A binder at this site faced a problem of mixed chemistry: it had to cover greasy side chains while satisfying the polar groups and exposed backbone among them, across helix, strand and loop. The target was a PaaI family thioesterase from a Rhodocyclaceae bacterium, and the binder a nanobody. All structures and binding effects described here were computed, and none was measured.

Target sequence: MHLIRASMPVIEHGRTEIHVPHWDGVEQQHGFVHGGVVGMIADSAAGYAAMTVVPATASVLTVEYKMNLVAPADGEKLIARGSVLRPGRTLIVTRAEVFAVTDTRETLCALMQQTIMVMHGKAEK

Starting nanobody: QVQLVESGGGLVQAGGSLRLSCAASGSIPNIWAIGWYRQAPGKQRELVAAIKIGGIIEYADSVKGRFTISRDNAKNTVYLQMNSLKPGDTAVYYCNLAQLIFHGREDYWGQGTQVTVSS

Here is the predicted structure of the unmutated complex.
Amino acid sequence: MHLIRASMPVIEHGRTEIHVPHWDGVEQQHGFVHGGVVGMIADSAAGYAAMTVVPATASVLTVEYKMNLVAPADGEKLIARGSVLRPGRTLIVTRAEVFAVTDTRETLCALMQQTIMVMHGKAEK
Amino acid sequence: QVQLVESGGGLVQAGGSLRLSCAASGSIPNIWAIGWYRQAPGKQRELVAAIKIGGIIEYADSVKGRFTISRDNAKNTVYLQMNSLKPGDTAVYYCNLAQLIFHGREDYWGQGTQVTVSS
Repeated sequence: MHLIRASMPVIEHGRTEIHVPHWDGVEQQHGFVHGGVVGMIADSAAGYAAMTVVPATASVLTVEYKMNLVAPADGEKLIARGSVLRPGRTLIVTRAEVFAVTDTRETLCALMQQTIMVMHGKAEK
Repeated sequence: QVQLVESGGGLVQAGGSLRLSCAASGSIPNIWAIGWYRQAPGKQRELVAAIKIGGIIEYADSVKGRFTISRDNAKNTVYLQMNSLKPGDTAVYYCNLAQLIFHGREDYWGQGTQVTVSS
């Protein structure tokens, strides 16, 4: 997350936000934020949201996702909002929404839904 | 960056009590859980108690009703009150902080404090 200057100002039970400023290192050739960065913060926001609802000893593994890129990532920053749609002991369904922000206007530029498997008893040392 | 310092371990008779403290220092972004693990000789490290995001508390079944985890945000310290101690509670107790990072979690550990419960 340091490489793209990302921060996570919101972390709550089942809900996260990741912010990335628009700067040269995240741009593609047309001046928009690179689609890979958009996908990365969407995936991380949803995955972090899942982490907040599992047991302290568990970890999570993404099983599948689908992402729709629905508008150019054109703004002063991006905000990825991750949320748990359906908690569960074994499988968690999450959503991430990525917004391009200019002043106070937010424009949805990507939408992702994930299925995440809970890995019980797999806390890393 | 993050440093965790445990204190309060020692030797105690069965049925006795101890209070462990863990002082956290340094920059601590994106914390989702802080708590205690223990490891007895020849066994795997196991969760004892944790305070998760939103104030949700989790205990191991073996310590429920005997141990209480608490947190003093002003002192950036987490405590484990251990009552009705049994010889089976003998272990090194480690403070743990779980930080959310890109693509997973990073765990920070203290050096551990020995708790020995004699019969």

Residues are numbered sequentially along each chain, not by an antibody scheme. At the outset, the binder's CDR1 and CDR2 lay over the target from Met8 to His13 and from Met51 to Ala56, while CDR3 reached the helix carrying the target's Tyr48. The binder's framework residues Tyr37 and Leu47 rested on the target's Thr57. Each mutant was made from the current lead and compared with it.

Lys52His, in CDR2, gave a predicted loss. The lysine had leaned on the target's Ala56 and hydrogen-bonded to the backbone of its Val54. Histidine is shorter and mostly neutral, so it may have left that backbone without a partner, but the mutant could not be placed reliably enough to tell.

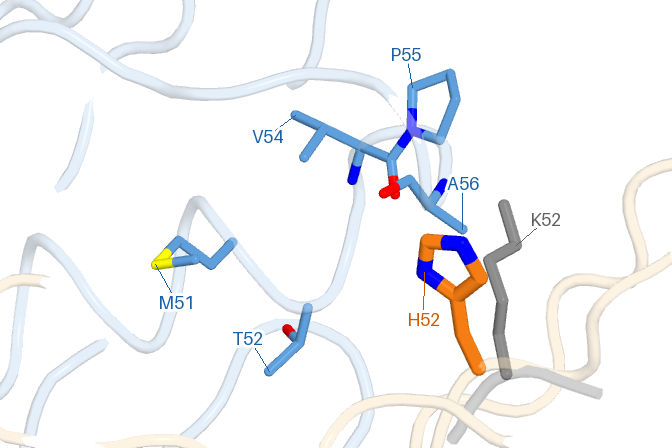
Lys52His beside the target's Val54, Pro55 and Ala56, with the old side chain gray, the new one orange and target residues blue. These views use one predicted model apiece and draw its polar contacts as dashes; only those that persist from model to model count as bonds in the text.

Lys52Phe with Leu100Met made the modelled interaction much weaker. Phenylalanine could not replace the lysine's hydrogen bond, and in CDR3 a more flexible chain displaced the leucine that had nestled against the target's Ile11, Tyr48 and Met51. No dependable pose emerged, and either edit could have been responsible.

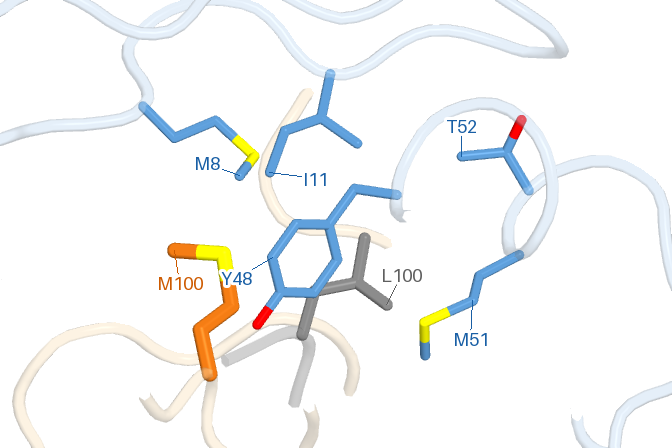
Leu100Met with the target's Ile11, Tyr48 and Met51.

Lys52Arg with Glu58Leu brought a large predicted loss. Arginine preserved the positive charge, but leucine removed a CDR2 side chain that had touched the target's Pro55 and hydrogen-bonded to the backbone of its Ala56. Losing that polar partner was a plausible cost, though the placement was uncertain and the edits were not separated.

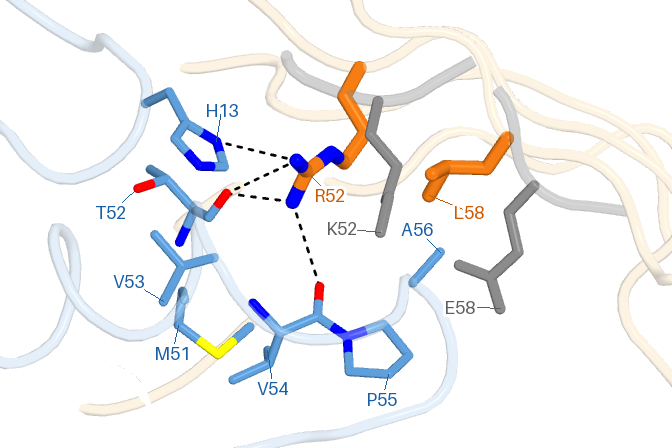
Lys52Arg and Glu58Leu along the target's Met51 to Ala56.

Combining Lys52Phe with Phe102Gln also weakened the modelled interaction sharply. In CDR3, Phe102 had laid its ring against the target's Met40 and Ser44, and its backbone had bonded to the target's Tyr48. The mutant gave up both this ring and the lysine's donor group, and its position on the target was left in doubt.

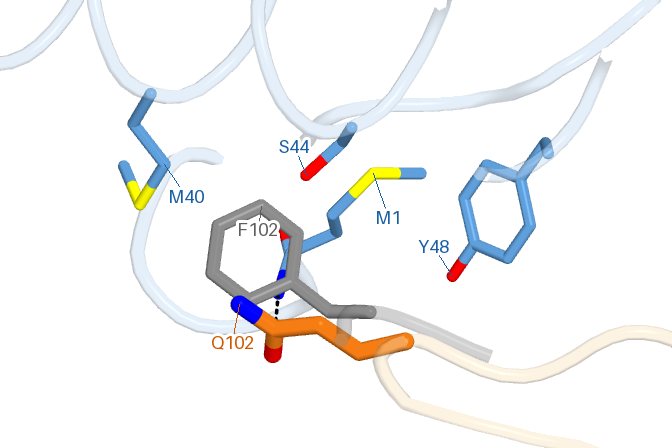
Phe102Gln with the target's Met40, Ser44 and Tyr48.

Trp32Lys, in CDR1, produced a predicted gain. The tryptophan had covered the target's Met51 and Ala56. Lysine kept the Met51 contact and added a hydrogen bond to the backbone of the target's Pro55, while the binder's Asn30 picked up the target's Ile11. A slim hydrocarbon stem ending in a donor apparently suited this boundary between helix and loop better than a broad ring. This mutant became the current lead.

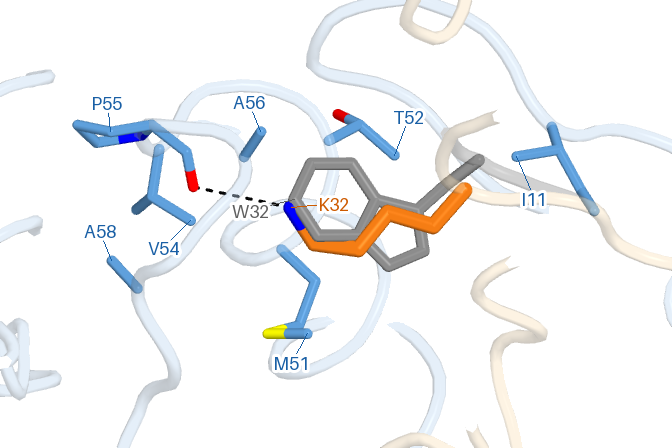
Trp32Lys with the target's Met51, Pro55 and Ala56.

With Ile53Asn and Arg105Thr, the predicted loss was large. In CDR2, Ile53 had sat against the target's Ile11, Glu12 and Thr52. In CDR3, Arg105 had lain along the target's Met51 and bonded to the backbone of its Ala56. Asparagine offered less nonpolar surface and threonine far less reach, but without a trustworthy pose their effects could not be disentangled.

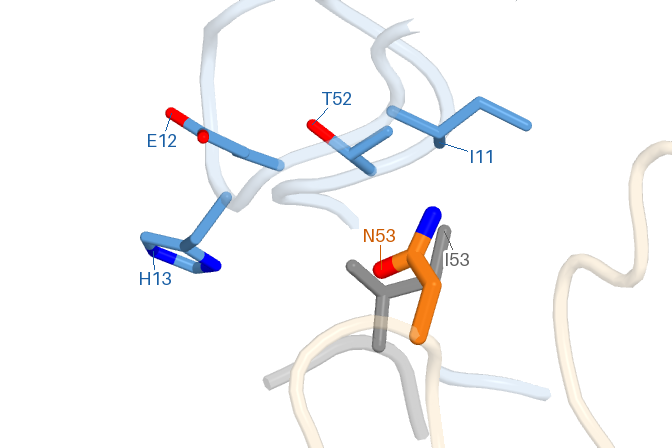
Ile53Asn with the target's Ile11, Glu12 and Thr52.

Ile53Leu alone made the modelled interaction weaker. Leucine is as large and as greasy as isoleucine but branches farther from the backbone. The space between the target's Ile11, Glu12 and Thr52 may therefore have selected for shape, although the mutant's binding geometry was unresolved.

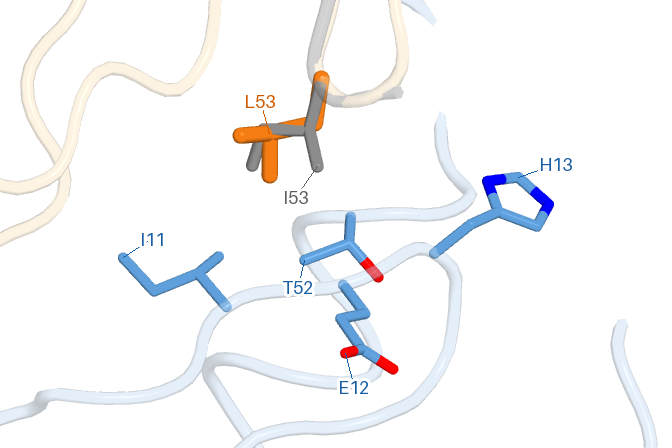
Ile53Leu with the target's Ile11, Glu12, His13 and Thr52.

A predicted loss followed Ile56Leu, also in CDR2. Both side chains touched the target's His13, and the binder's His103 even acquired a hydrogen bond to the target's Asp43. The contacts did not explain this result.

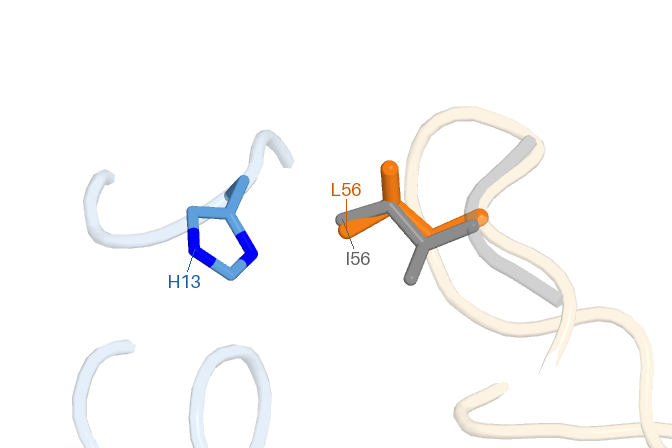
Ile56Leu beside the target's His13.

Ile53Lys with Ile56Pro left the modelled interaction far weaker. A charge replaced the nonpolar group beside the target's Ile11, and proline, which restricts the backbone and lacks an amide hydrogen, replaced the residue against the target's His13. Either might have disturbed CDR2, and the mutant found no convincing placement.

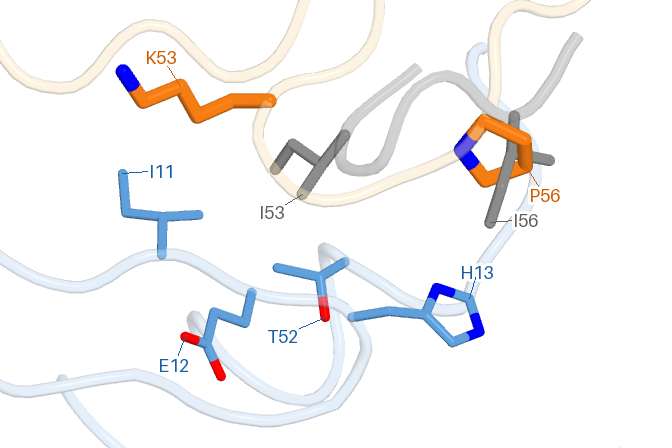
Ile53Lys and Ile56Pro with the target's Ile11, Glu12, His13 and Thr52.

Lys52Trp with Gly104Phe led to a large predicted loss. In the current lead, Lys52 simply rested on the target's Ala56, and Gly104 in CDR3 only grazed the target's Tyr48. The added rings may have crowded the interface, or CDR3 may have needed glycine's flexibility. The pose was too uncertain to decide.

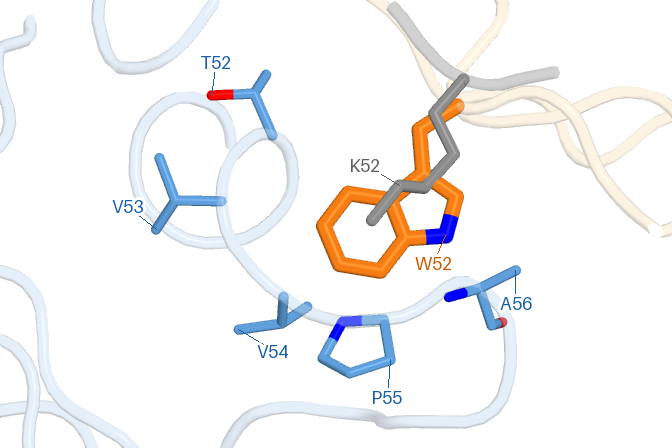
Lys52Trp alongside the target's Thr52 to Ala56.

The modelled interaction got weaker with Asn30Glu and Phe102Val. Asn30 had touched the target's Met8 and Ile11, whereas glutamate, perhaps ill suited to those nonpolar neighbours, made no lasting contact. Phe102 had spanned the target's Met1, Met40 and Ser44. Valine merely brushed the target's Val60 and lost the backbone bond to its Tyr48. New contacts from the binder's Lys32 and Arg105 evidently did not compensate, and neither edit could be blamed alone.

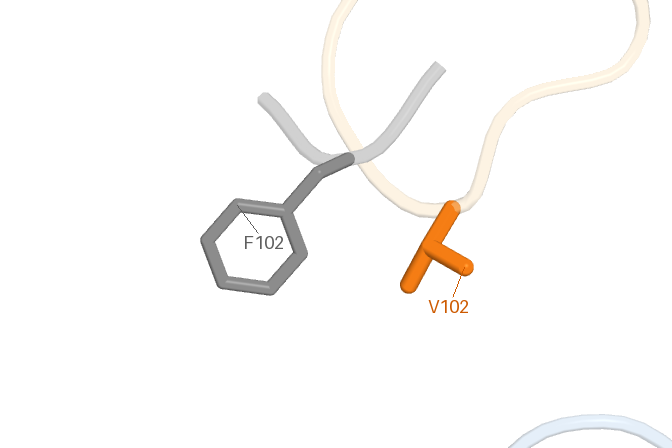
Phe102Val, with the old binder overlaid on the new pose and no target residue near enough to draw.

Leu100His registered a predicted loss. Leucine had lain against the target's Tyr48 and Met51, but histidine retained only Met51 and the binder shifted. Its Lys32 changed backbone partners, its Asn30 left the target's Ile11, and its Ile53 traded the target's Glu12 for Tyr48. A flat, polar ring probably fitted this greasy stretch of helix less well.

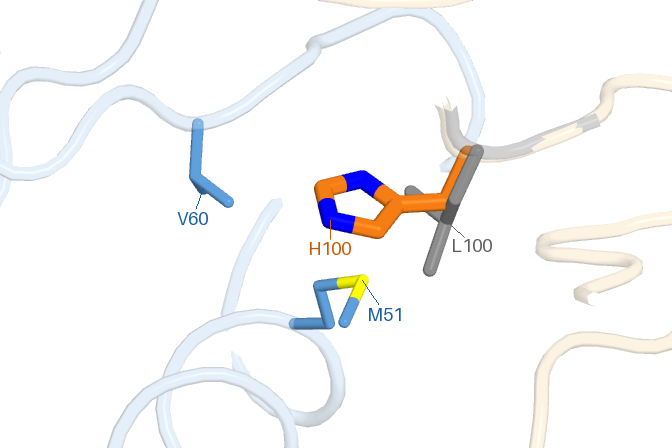
Leu100His with the target's Met51 and Val60, the old binder overlaid on the new pose.

Phe102Tyr made the modelled interaction stronger. The ring stayed against the target's Ser44 and the backbone bond to its Tyr48 survived. In place of contacts with the target's Met1 and Met40, tyrosine met its Asp43 and formed a hydrogen bond there, while the binder's His103 gained contact with the target's Leu61. The added hydroxyl likely helped by giving the carboxylate a partner without sacrificing the ring. The edit joined Trp32Lys in the current lead.

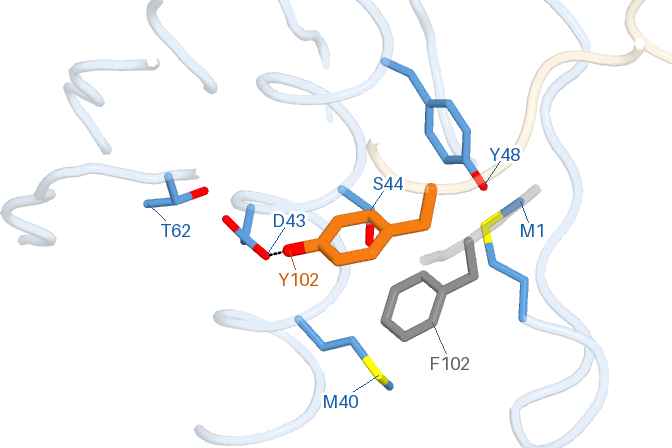
Phe102Tyr with the target's Asp43, Ser44 and Tyr48.

Lys52His together with Ile56Arg yielded a predicted gain. Histidine kept the contact with the target's Ala56. Arginine still lay against the target's His13 but also reached the backbone of its Val54. The binder's Lys32 exchanged its bond to the target's Pro55 for bonds to the backbone of Met51 and Val54, and the binder's Leu47 moved from the target's Thr57 to Ala56. Lys52His alone had been unfavourable in the starting design, so these new donors to Val54 may have made it acceptable. Neither edit was isolated in this background, and both were carried forward.

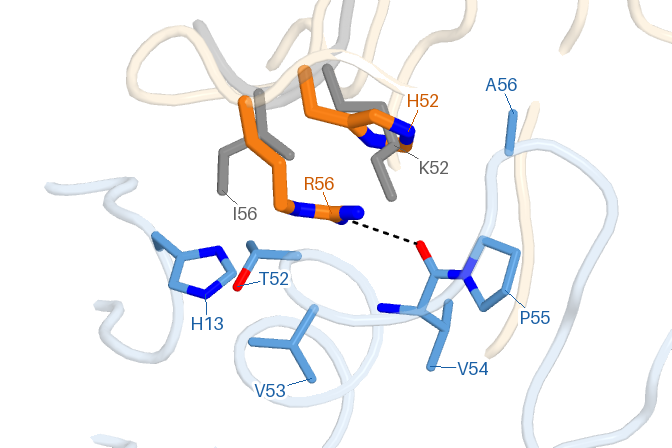
Lys52His and Ile56Arg with the target's His13, Val54 and Ala56.

His103Asp, in CDR3, caused a large predicted loss. Histidine had run along the target strand from Val60 to Thr62, pairing backbone to backbone with Val60 and hydrogen-bonding to Thr62. Aspartate gave all this up for a glancing contact with the target's Tyr48, and the binder's Tyr102 came away from the target's Asp43 and Ser44. Poorer coverage of the strand, and possibly repulsion from Asp43, could have dislodged the loop.

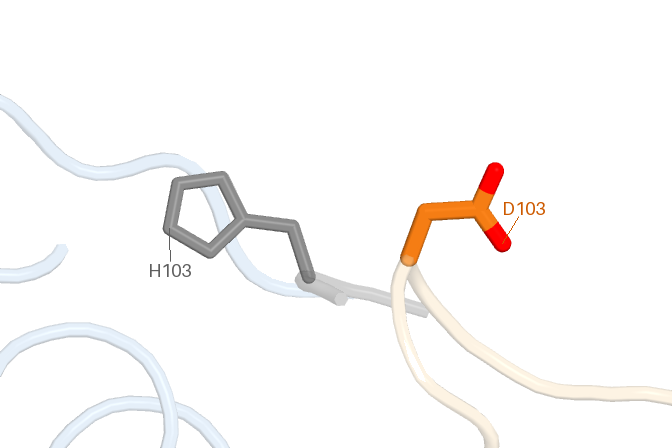
His103Asp, with the old binder overlaid on the new pose and no target residue close enough to show.

After Glu106Tyr, the modelled interaction was much weaker. Neither side chain at this CDR3 position made persistent contact with the target. Yet the binder's Tyr102 lost the target's Asp43 and its Leu100 lost the target's Ile11, despite some new contacts nearby. The effect was presumably indirect, perhaps through the shape of the loop.

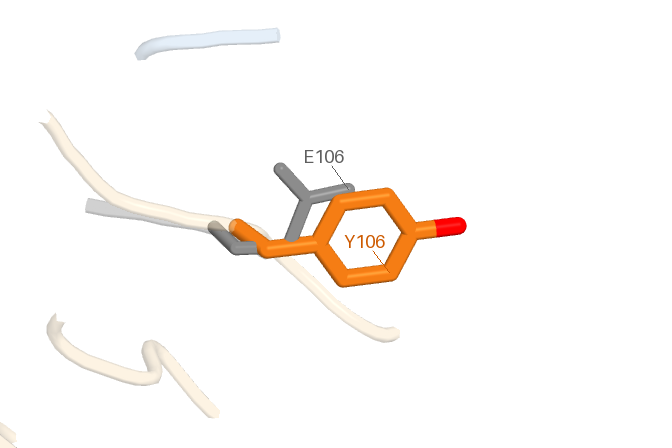
Glu106Tyr, with no target residue within drawing range.

The best design overall carried Trp32Lys, Lys52His, Ile56Arg and Phe102Tyr. Its modelled interaction was far stronger than that of the starting nanobody, and its interface was predicted with confidence.

Final nanobody: QVQLVESGGGLVQAGGSLRLSCAASGSIPNIKAIGWYRQAPGKQRELVAAIHIGGRIEYADSVKGRFTISRDNAKNTVYLQMNSLKPGDTAVYYCNLAQLIYHGREDYWGQGTQVTVSS

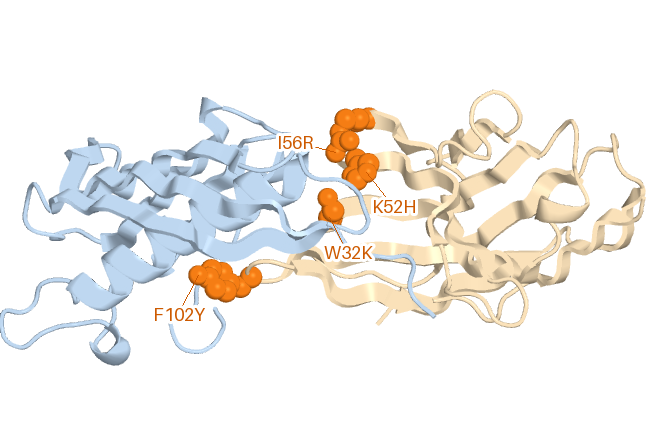
The whole final complex, with the target pale blue, the binder pale orange and side chains that differ from the start as orange spheres.

For this target, the predictions favored hydrogen-bond donors directed at the exposed backbone from Met51 to Thr57. The binder supplied these through lysine at 32, arginine at 105 and arginine at 56, the last supported only in combination with histidine at 52. Its Glu58 also bonded to this stretch. The target's nonpolar patch around Ile11, Tyr48 and Met51 was best served by branched aliphatic side chains, specifically isoleucine at binder position 53 and leucine at 100, with neutral Asn30 alongside. In CDR3, the favored arrangement was tyrosine at 102 facing the target's Asp43 and histidine at 103 against its Val60 to Thr62 strand.

The predictions argued against aspartate at binder position 103, histidine at 100, tyrosine at 106, and even the mild swap to leucine at 53 or 56. Phenylalanine or tryptophan at 52 and non-aromatic residues at 102 also looked best avoided, though they were tried only alongside other edits.